# Side-chain changes in an antibody Fv against ThiS

This site poses two chemical problems side by side. One part is a stretch of strand surface made mostly of small and branched nonpolar side chains, which a binder has to match by shape. The other is a short helix rich in charged and polar groups, which need new partners when they lose their water. The target is the sulfur carrier protein ThiS from Idiomarina, and the binder is an antibody Fv.

Target sequence: MQITVNGKPETVNNSLRLSEFFEHQQINTAAIAVAVNGVVIHRENWHEHRLNNDDSLTIIQAVAGG

Starting design: VH: EVQLVQSGAEVKKPGASVKVSCKASGYTFTRYAIHWVRQAPGQGLEWIGYIIIRDGETTYARKFQGRVTMTADTSTSTVYMELSSLRSEDTAVYYCARYDFSRGALSAYWGQGTLVTVSS VL: DVQVTQSPSSLSASVGDRVTITCRSSQSDPILAAFAVYSWYLHKPGKAPQLLIYEASNRVSGVPDRFSGSGSGTDFTLTISSLQPEDFATYYCQQEFFDIRTFGQGTKVEIK

The two are predicted to dock like this:
């Protein structure tokens, strides 16, 4: 399936959990926040949240003071 | 039905530690995090932190870092919060809570509260 | 550090009054502010807190229609459209920002 990450298209496995997406992309998850289709998904829910085709992900990283 | 049942009231001396339990039932224990919140007399609600049951990962408020430890026992579906180096200002009612942040529904289930009194 | 401030700290109102409580964040960056999530709680002595509103404006199932939440950016409101005798309590907003949760200092609503 295809998703968008910070405006860039990415091809990923179907029914991928958000936690699996971060692992597969080797994203350092320290001090990050993610929104899927404009809805913030908190870290304690990443292992249950499944991505769907055409989902739009916005990922930000806290810098200093976070 | 979802229930969180906490251990009974505790009286401790300054410098001691306390370990409050929170037994979960009515849901798949490992699917949700457990948060801890307290309220001291005459004060507002204060968030302490959470534990992700599945892997034991914890996040603590800065104020409690170094004094609090949260653990889980999946065989008994029980979460523990241990607070060390107790002071009189740690006198409070302590609550465990399950927050559901999944798509399509949000629910919050709370334990009944545990009074911890710290006195000389 | 980002501060979360409620106003007023307390208020007195009559049954049937409209009550408005505000919650404000000191976060000035609009991108970071968009990643803060707000909820509202009711707390009565001797009882566990009760979640009323999540994600700024979504009412929890079973919460009466007189409770509503609104807001965006750094300014959020809880409104009780017609105060009832059972509504006297302390109300808290909570900010969820990254992995950290922060309660406002609370607003005590007293019924005359």
């Amino acid at each position: 399936m295809q998703i968008t990450v910070n405006g860039k298209p990415e091809t990923v496995n179907n029914s991928l959990r958000l936690s699996e997406f971060f692992e597969h992309q080797q994203i350092n998850t320290a001090a990050i926040a993610v929104a899927v289709n404009g809805v913030v998904i908190h870290r304690e829910n990443w292992h249950e949240h499944r991505l769907n085709n055409d989902d739009s992900l916005t990922i930000i990283q806290a810098v200093a003071g976070g | 039905e979802v229930q969180l049942v906490q251990s009974g009231a505790e009286v401790k001396k300054p410098g001691a530690s306390v370990k409050v339990s929170c037994k979960a039932s009515g849901y798949t224990f490992t699917r949700y995090a457990i948060h801890w919140v307290r309220q001291a007399p005459g004060q507002g609600l204060e968030w302490i932190g959470y534990i992700i049951i599945r892997d034991g990962e914890t996040t603590y408020a800065r104020k409690f870092q170094g004094r609090v430890t949260m653990t889980a026992d999946t065989s008994t579906s029980t979460v523990y919060m241990e607070l060390s180096s107790l002071r009189s200002e740690d006198t409070a009612v302590y609550y465990c809570a399950r927050y559901d942040f999944s798509r399509g529904a949000l629910s919050a289930y709370w334990g009944q509260g545990t009074l911890v009194t710290v006195s000389s | 550090d980002v501060q979360v401030t409620q106003s007023p700290s307390s208020l007195s109102a009559s049954v049937g009054d409209r009550v408005t409580i505000t919650c404000r964040s000191s976060q000035s960056d609009p991108i970071l502010a968009a990643f803060a999530v707000y909820s509202w709680y009711l707390h009565k002595p001797g009882k566990a807190p009760q979640l009323l509103i999540y994600e700024a404006s979504n009412r929890v199932s079973g919460v009466p229609d007189r409770f509503s939440g609104s807001g965006s950016g750094t300014d959020f409101t809880l409104t009780i459209s017609s105060l009832q005798p059972e509504d006297f309590a302390t109300y808290y907003c909570q900010q969820e920002f990254f992995d950290i949760r922060t309660f406002g200092q609370g607003t005590k609503v007293e019924i005359k």

All the structures here are computed, and the outcomes come from scoring their interfaces rather than from measurement. Numbering runs sequentially along each chain and follows no antibody convention.

At the start, light-chain Phe35 and Phe98 cover the strands. On the helix, target Glu44 pairs with heavy-chain His35 and light-chain Arg101, target Arg43 with light-chain Asp99, and target Glu48 with heavy-chain Arg31. Each mutant is built on and compared with the working design, the best one so far.

## Mutant 1

With alanine in place of heavy-chain His35 and tyrosine in place of light-chain Phe98, predicted binding is greatly reduced. His35, in CDR-H1, hydrogen-bonds to target Glu44, which an alanine side chain cannot do. Phe98, in CDR-L3, lies across the largely nonpolar target stretches Ala31 to Ala33 and Ile60 to Ala62, where tyrosine brings a hydroxyl that needs a partner. The mutant cannot be placed reliably on the target, and either change could be responsible.

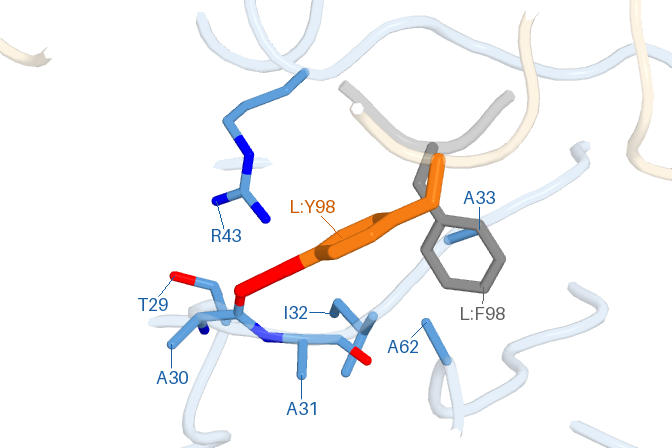
Tyrosine (orange) in place of light-chain Phe98 (gray), with target residues in blue, including Ala31, Ile32 and Ala62. Only one of the repeated predictions is pictured each time, with dashes for its possible hydrogen bonds; only those that persist from model to model count as bonds in the text.

## Mutant 2

Serine in place of heavy-chain Thr30, with leucine in place of heavy-chain His35, is predicted to be severely damaging. Thr30 only grazes target His47, so suspicion falls on the leucine, which fills space but offers target Glu44 no hydrogen bond. That remains an inference, since no dependable complex emerges.

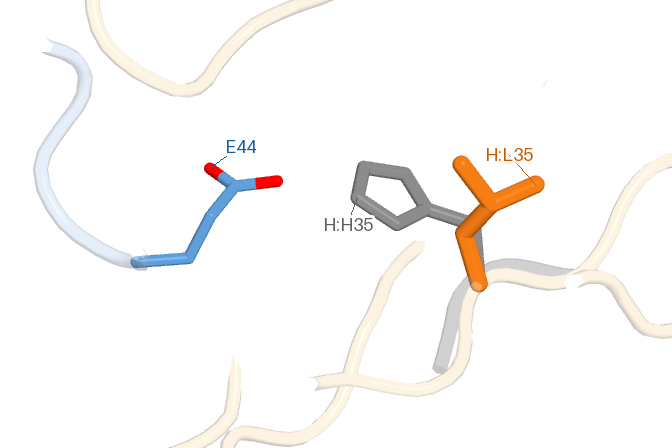
Leucine in place of heavy-chain His35, laid onto the earlier design's pose beside target Glu44.

## Mutant 3

Tyrosine in place of light-chain Phe98, on its own, is inferior by the score. One added hydroxyl is enough to leave the binding mode uncertain, perhaps because the patch around target Ala33 and Ile60 accommodates it poorly. The loss is smaller than in mutant 1, suggesting that removing heavy-chain His35 carries its own cost there.

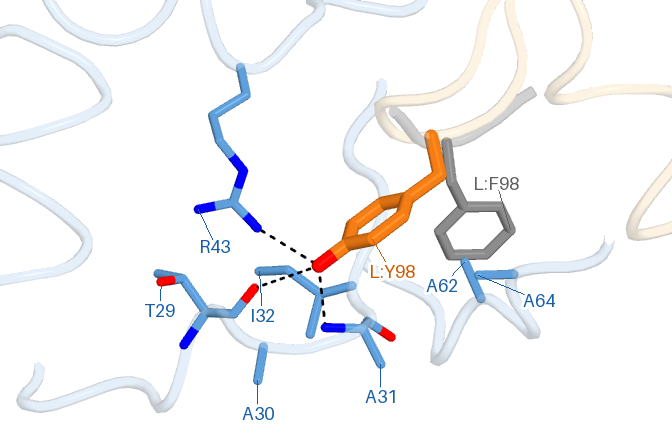
Tyrosine in place of light-chain Phe98, near target Ala30, Ala31, Ile32 and Ala62.

## Mutant 4

Arginine in place of heavy-chain Phe101 and valine in place of light-chain Phe98 together improve predicted binding. Phe101, in CDR-H3, rests against target Glu44 and Asn45, whereas the arginine finds no consistent partner. The valine keeps only target Ala31 from the old ring's footprint.

Elsewhere, heavy-chain Glu57 gains a salt bridge to target Arg43 and light-chain Phe97 reaches target Ala62, although light-chain Glu96 now sits near the like-charged target Glu44. The new pairings may outweigh the lost packing, and arginine may suit the acidic neighbourhood better than phenylalanine. Both changes enter the working design.

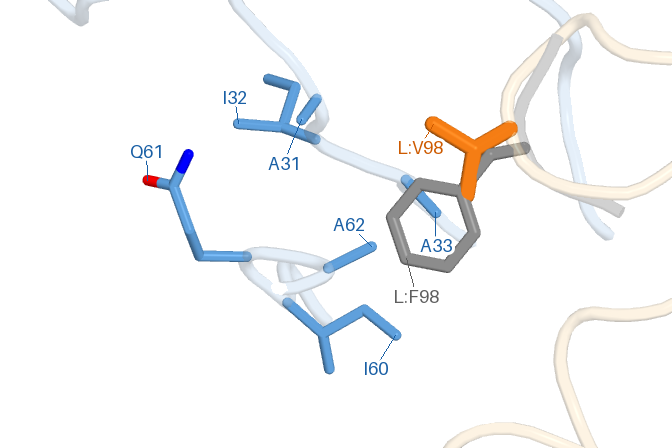
Valine in place of light-chain Phe98, with target Ala31 to Ala33 and Ile60 to Ala62.

## Mutant 5

Putting phenylalanine back in place of light-chain Val98 reduces predicted binding. The ring recovers target Ile32, Ala33, Ile60 and Ala62, while neighbouring light-chain Phe97 loses its hold on Ala62. Broader packing by one residue may come at the expense of how the whole loop sits. In this background valine is preferred, and it stays.

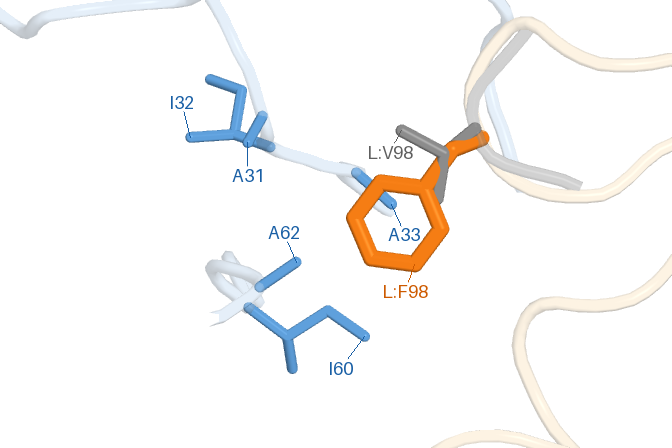
Phenylalanine in place of light-chain Val98, with target Ala31 to Ala33, Ile60 and Ala62.

## Mutant 6

Threonine in place of light-chain Ile31, combined with isoleucine in place of light-chain Phe35, is far inferior by the score. Both lie in CDR-L1. Ile31 merely brushes target Ile60, but Phe35 spans target Ala33, Val34, Ala35, Thr58 and Ile60. A shorter, branched side chain probably cannot cover that surface as a flat ring does, though there is no trustworthy model of the mutant complex and the two changes are not separated.

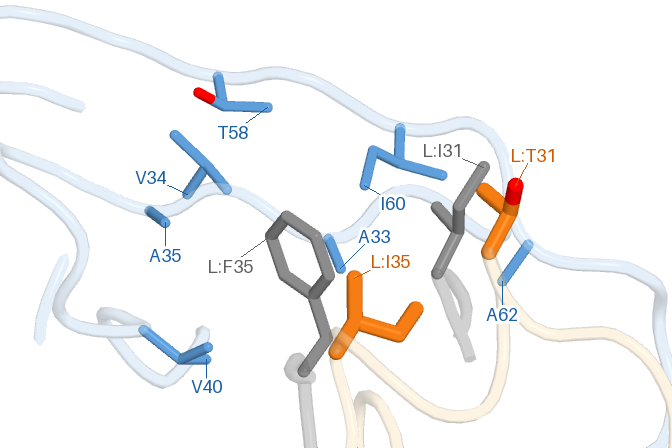
Isoleucine in place of light-chain Phe35 and threonine in place of light-chain Ile31, near target Ala33, Ala35, Thr58 and Ile60.

## Mutant 7

With histidine in place of both heavy-chain Arg31 and light-chain Glu96, predicted binding is sharply reduced. Arg31 forms a salt bridge with target Glu48, which a shorter, mostly neutral histidine is unlikely to keep. Glu96 leans on target His42 near the like charge of target Glu44. Any relief of that repulsion apparently fails to offset what is lost, and the docking becomes uncertain.

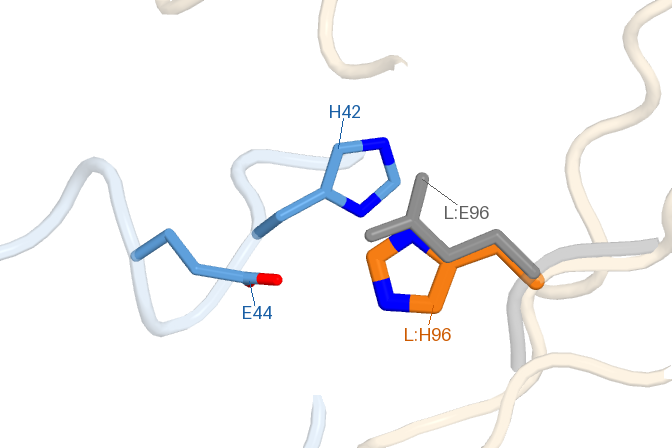
Histidine in place of light-chain Glu96, beside target His42 and Glu44.

## Mutant 8

Lysine in place of heavy-chain His35, with tyrosine in place of light-chain Val98, is predicted to be damaging. The new contacts look attractive: lysine turns the hydrogen bond with target Glu44 into a salt bridge, and tyrosine bonds to the backbone of target Ala30 while touching target Ala31, Ile32 and Ala62.

However, packing on Glu44 passes from heavy-chain Ala33 to heavy-chain Tyr50, and light-chain Asp99 loses a hydrogen bond to the backbone of target Arg43. These exchanges do not clearly explain the result.

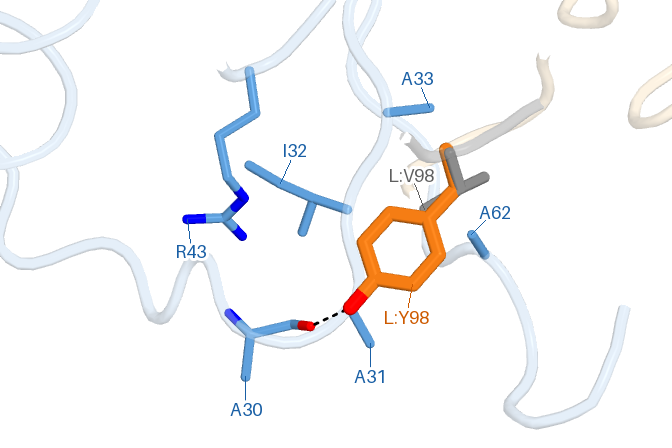
Tyrosine in place of light-chain Val98, with target Ala30, Ala31, Ile32 and Ala62.

## Mutant 9

Leucine in place of light-chain Phe35 greatly reduces predicted binding. Leucine is also hydrophobic, yet the Fv no longer finds a well-defined seat. This single change suggests that the strand surface around target Ala33, Ala35 and Ile60 needs the breadth and flatness of the ring, a reading that also fits mutant 6.

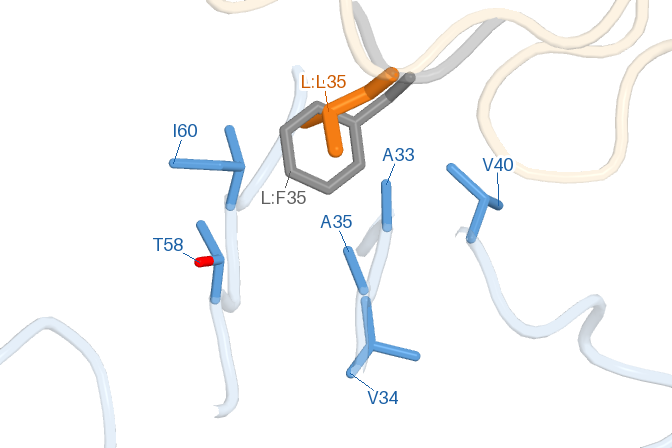
Leucine in place of light-chain Phe35, with target Ala33 to Ala35, Val40, Thr58 and Ile60.

## Mutant 10

The mutant with threonine in place of heavy-chain His35 and proline in place of heavy-chain Arg54 is far inferior by the score. Threonine can hydrogen-bond but may be too short to reach target Glu44. Proline removes the long side chain lying against target His47 and could distort CDR-H2. Without a reliable complex, both explanations stay open.

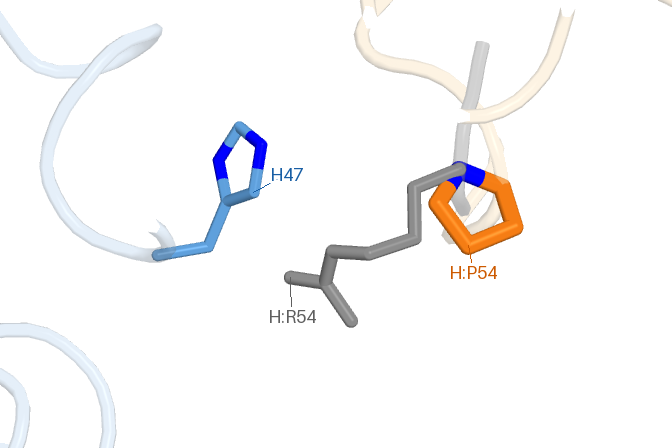
Proline in place of heavy-chain Arg54, beside target His47.

## Mutant 11

With tyrosine in place of heavy-chain Arg54 and glutamine in place of heavy-chain Glu57, predicted binding is reduced. Tyrosine preserves the contact with target His47, but neutral glutamine gives up the salt bridge to target Arg43 and hardly reaches it. Light-chain Asp99 also loses its bond to that arginine's backbone. Poorer pairing with Arg43 is a plausible cause, though the tyrosine may contribute.

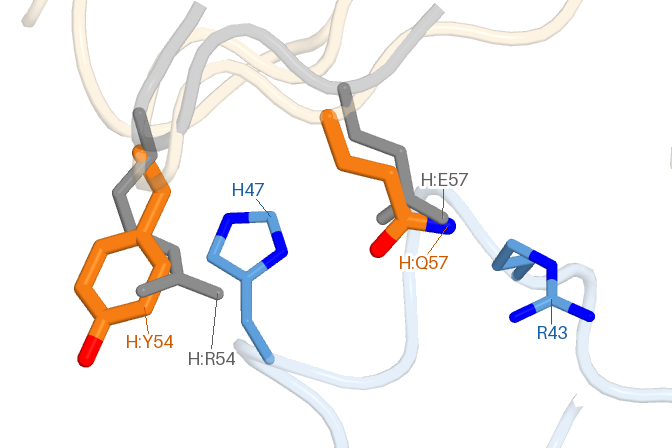
Tyrosine in place of heavy-chain Arg54 and glutamine in place of heavy-chain Glu57, with target Arg43 and His47.

## Mutant 12

Phenylalanine in place of light-chain Val98, with glycine in place of light-chain Asp99, is predicted to be advantageous. Glycine surrenders the aspartate's salt bridge, hydrogen bond and packing with target Arg43, while the ring spreads over target Ala31 to Ala33 and Ile60 to Ala62. Heavy-chain Tyr50 and Tyr99 close on target Glu44, and heavy-chain Arg54 pairs with target Glu48. Heavy-chain Ile52 leaves Arg43, and light-chain Phe97 leaves Ala62.

Only the glycine separates this design from mutant 5, so it accounts for the reversal. Its small size and flexible backbone may let the ring and the heavy chain settle at the same time. Both changes are carried forward.

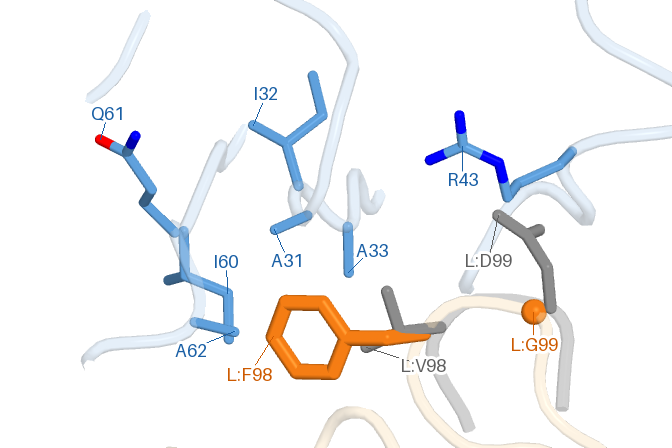
Phenylalanine in place of light-chain Val98 and glycine in place of light-chain Asp99, near target Ala31 to Ala33, Arg43 and Ile60 to Ala62.

## Mutant 13

Leucine in place of light-chain Phe97 is superior by the score. Neither side chain holds a lasting contact with the target, and the salt bridge from heavy-chain Arg54 to target Glu48 disappears, so the contacts do not account for the gain. An indirect effect on the shape of CDR-L3 is possible. The leucine joins the working design.

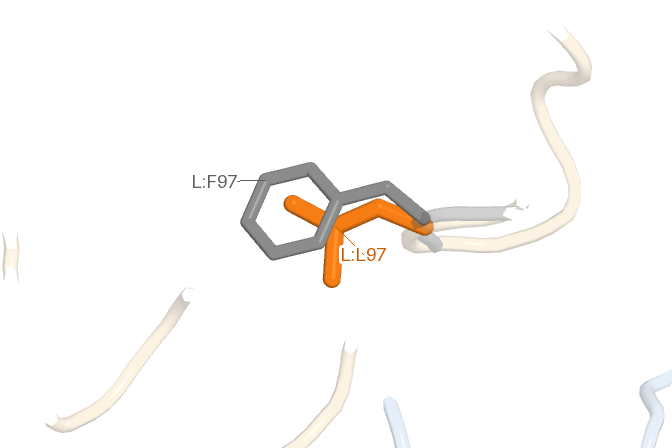
Leucine in place of light-chain Phe97, with no target residue near enough to be drawn.

## Mutant 14

Histidine in place of heavy-chain Tyr99 and lysine in place of light-chain Glu96 are together predicted to be highly damaging. Tyr99 lies against target Glu44 and Asn45 and hydrogen-bonds to the latter, while Glu96 hydrogen-bonds to target His42. Lysine might complement Glu44, but its charged amine cannot accept a hydrogen bond, and histidine lacks tyrosine's reach. Either loss could explain why no convincing complex is found.

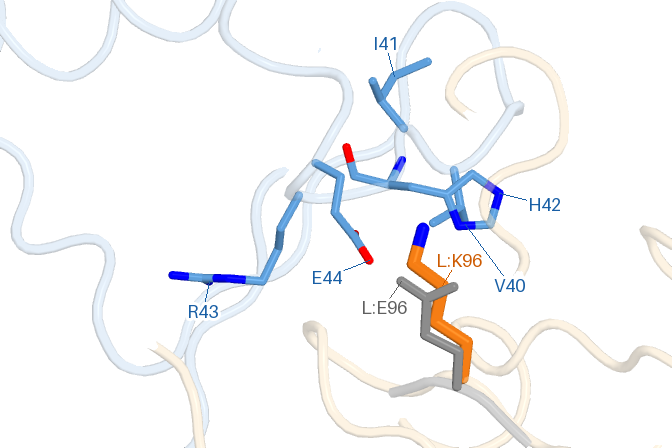
Lysine in place of light-chain Glu96, laid onto the earlier design's pose near target Val40 to Glu44.

## Mutant 15

With tryptophan in place of heavy-chain Arg54 and lysine in place of heavy-chain Arg101, predicted binding is strongly reduced. Tryptophan still touches target His47 and removes a positive charge near target Arg17. Arg101 by now makes a backbone hydrogen bond with target Asn45 and a salt bridge with target Glu48. Lysine keeps both but no longer packs against Glu48. The flat guanidinium may matter, or the indole may be too bulky, but such modest contact differences hardly explain so large a loss.

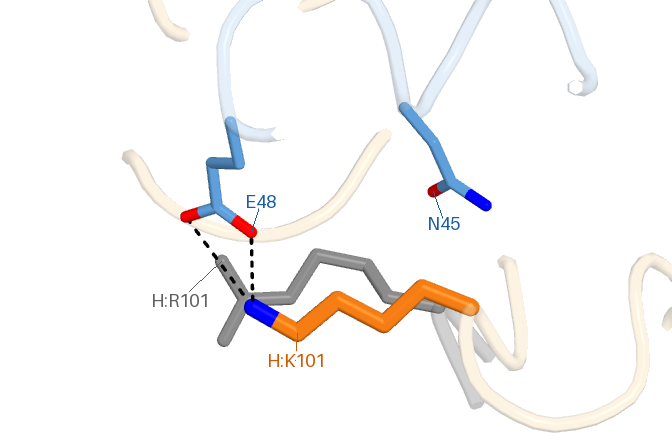
Lysine in place of heavy-chain Arg101, with target Asn45 and Glu48.

## Mutant 16

Lysine in place of heavy-chain Tyr50, with tyrosine in place of light-chain Phe35, is far inferior by the score. The lysine gains a salt bridge to target Glu44 as light-chain Arg101 loses its own, so one partner simply replaces another. The new tyrosine keeps target Ala33, Val40 and Ile60 but loses target Val34, Ala35 and Thr58, as though its hydroxyl pushes the ring aside. Fresh CDR-H2 contacts with target Arg43, His47 and Glu48 do not make up the difference.

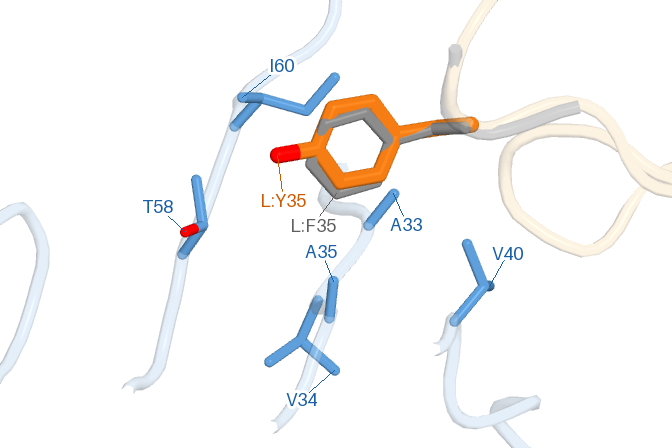
Tyrosine in place of light-chain Phe35, with target Ala33 to Ala35, Val40, Thr58 and Ile60.

## The final design

The best of the series is mutant 13, which is far superior to the start by the score and has a confidently predicted interface. It carries arginine in place of heavy-chain Phe101, leucine in place of light-chain Phe97 and glycine in place of light-chain Asp99.

Final sequence: VH: EVQLVQSGAEVKKPGASVKVSCKASGYTFTRYAIHWVRQAPGQGLEWIGYIIIRDGETTYARKFQGRVTMTADTSTSTVYMELSSLRSEDTAVYYCARYDRSRGALSAYWGQGTLVTVSS VL: DVQVTQSPSSLSASVGDRVTITCRSSQSDPILAAFAVYSWYLHKPGKAPQLLIYEASNRVSGVPDRFSGSGSGTDFTLTISSLQPEDFATYYCQQELFGIRTFGQGTKVEIK

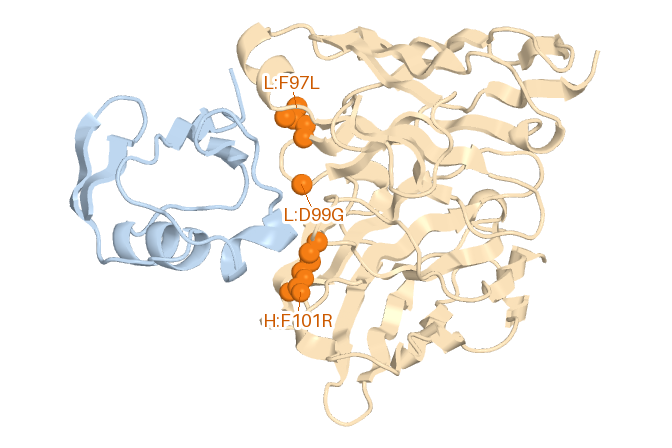
The whole final complex, with the target pale blue, the binder pale orange and the side chains that differ from the start as orange spheres.

## What ThiS wants from a binder

On the strands, the predictions favor flat, nonpolar rings. Light-chain Phe35 is the clearest case, since even leucine is a poor substitute. At light-chain position 98 the choice depends on the neighbour: valine is preferred beside Asp99, but phenylalanine beside Gly99 is better still, especially with Leu97. Every mutant with tyrosine at either ring position loses ground.

On the helix, they favor surrounding target Glu44 with a hydrogen bond from heavy-chain His35, a positive charge from light-chain Arg101 and packing from heavy-chain Tyr50 and Tyr99. Target Glu48 takes heavy-chain Arg31 and Arg101, target Arg43 takes heavy-chain Glu57, and target His42 takes hydrogen bonds from light-chain Glu55 and Glu96. These preferences are less certain, because they rest on modelled contacts and paired changes.

The predictions argue against replacing heavy-chain His35, shrinking light-chain Phe35 or adding hydroxyls over the nonpolar patch. They also caution against judging a change by its salt bridges alone, since the best design gives one up at light-chain position 99.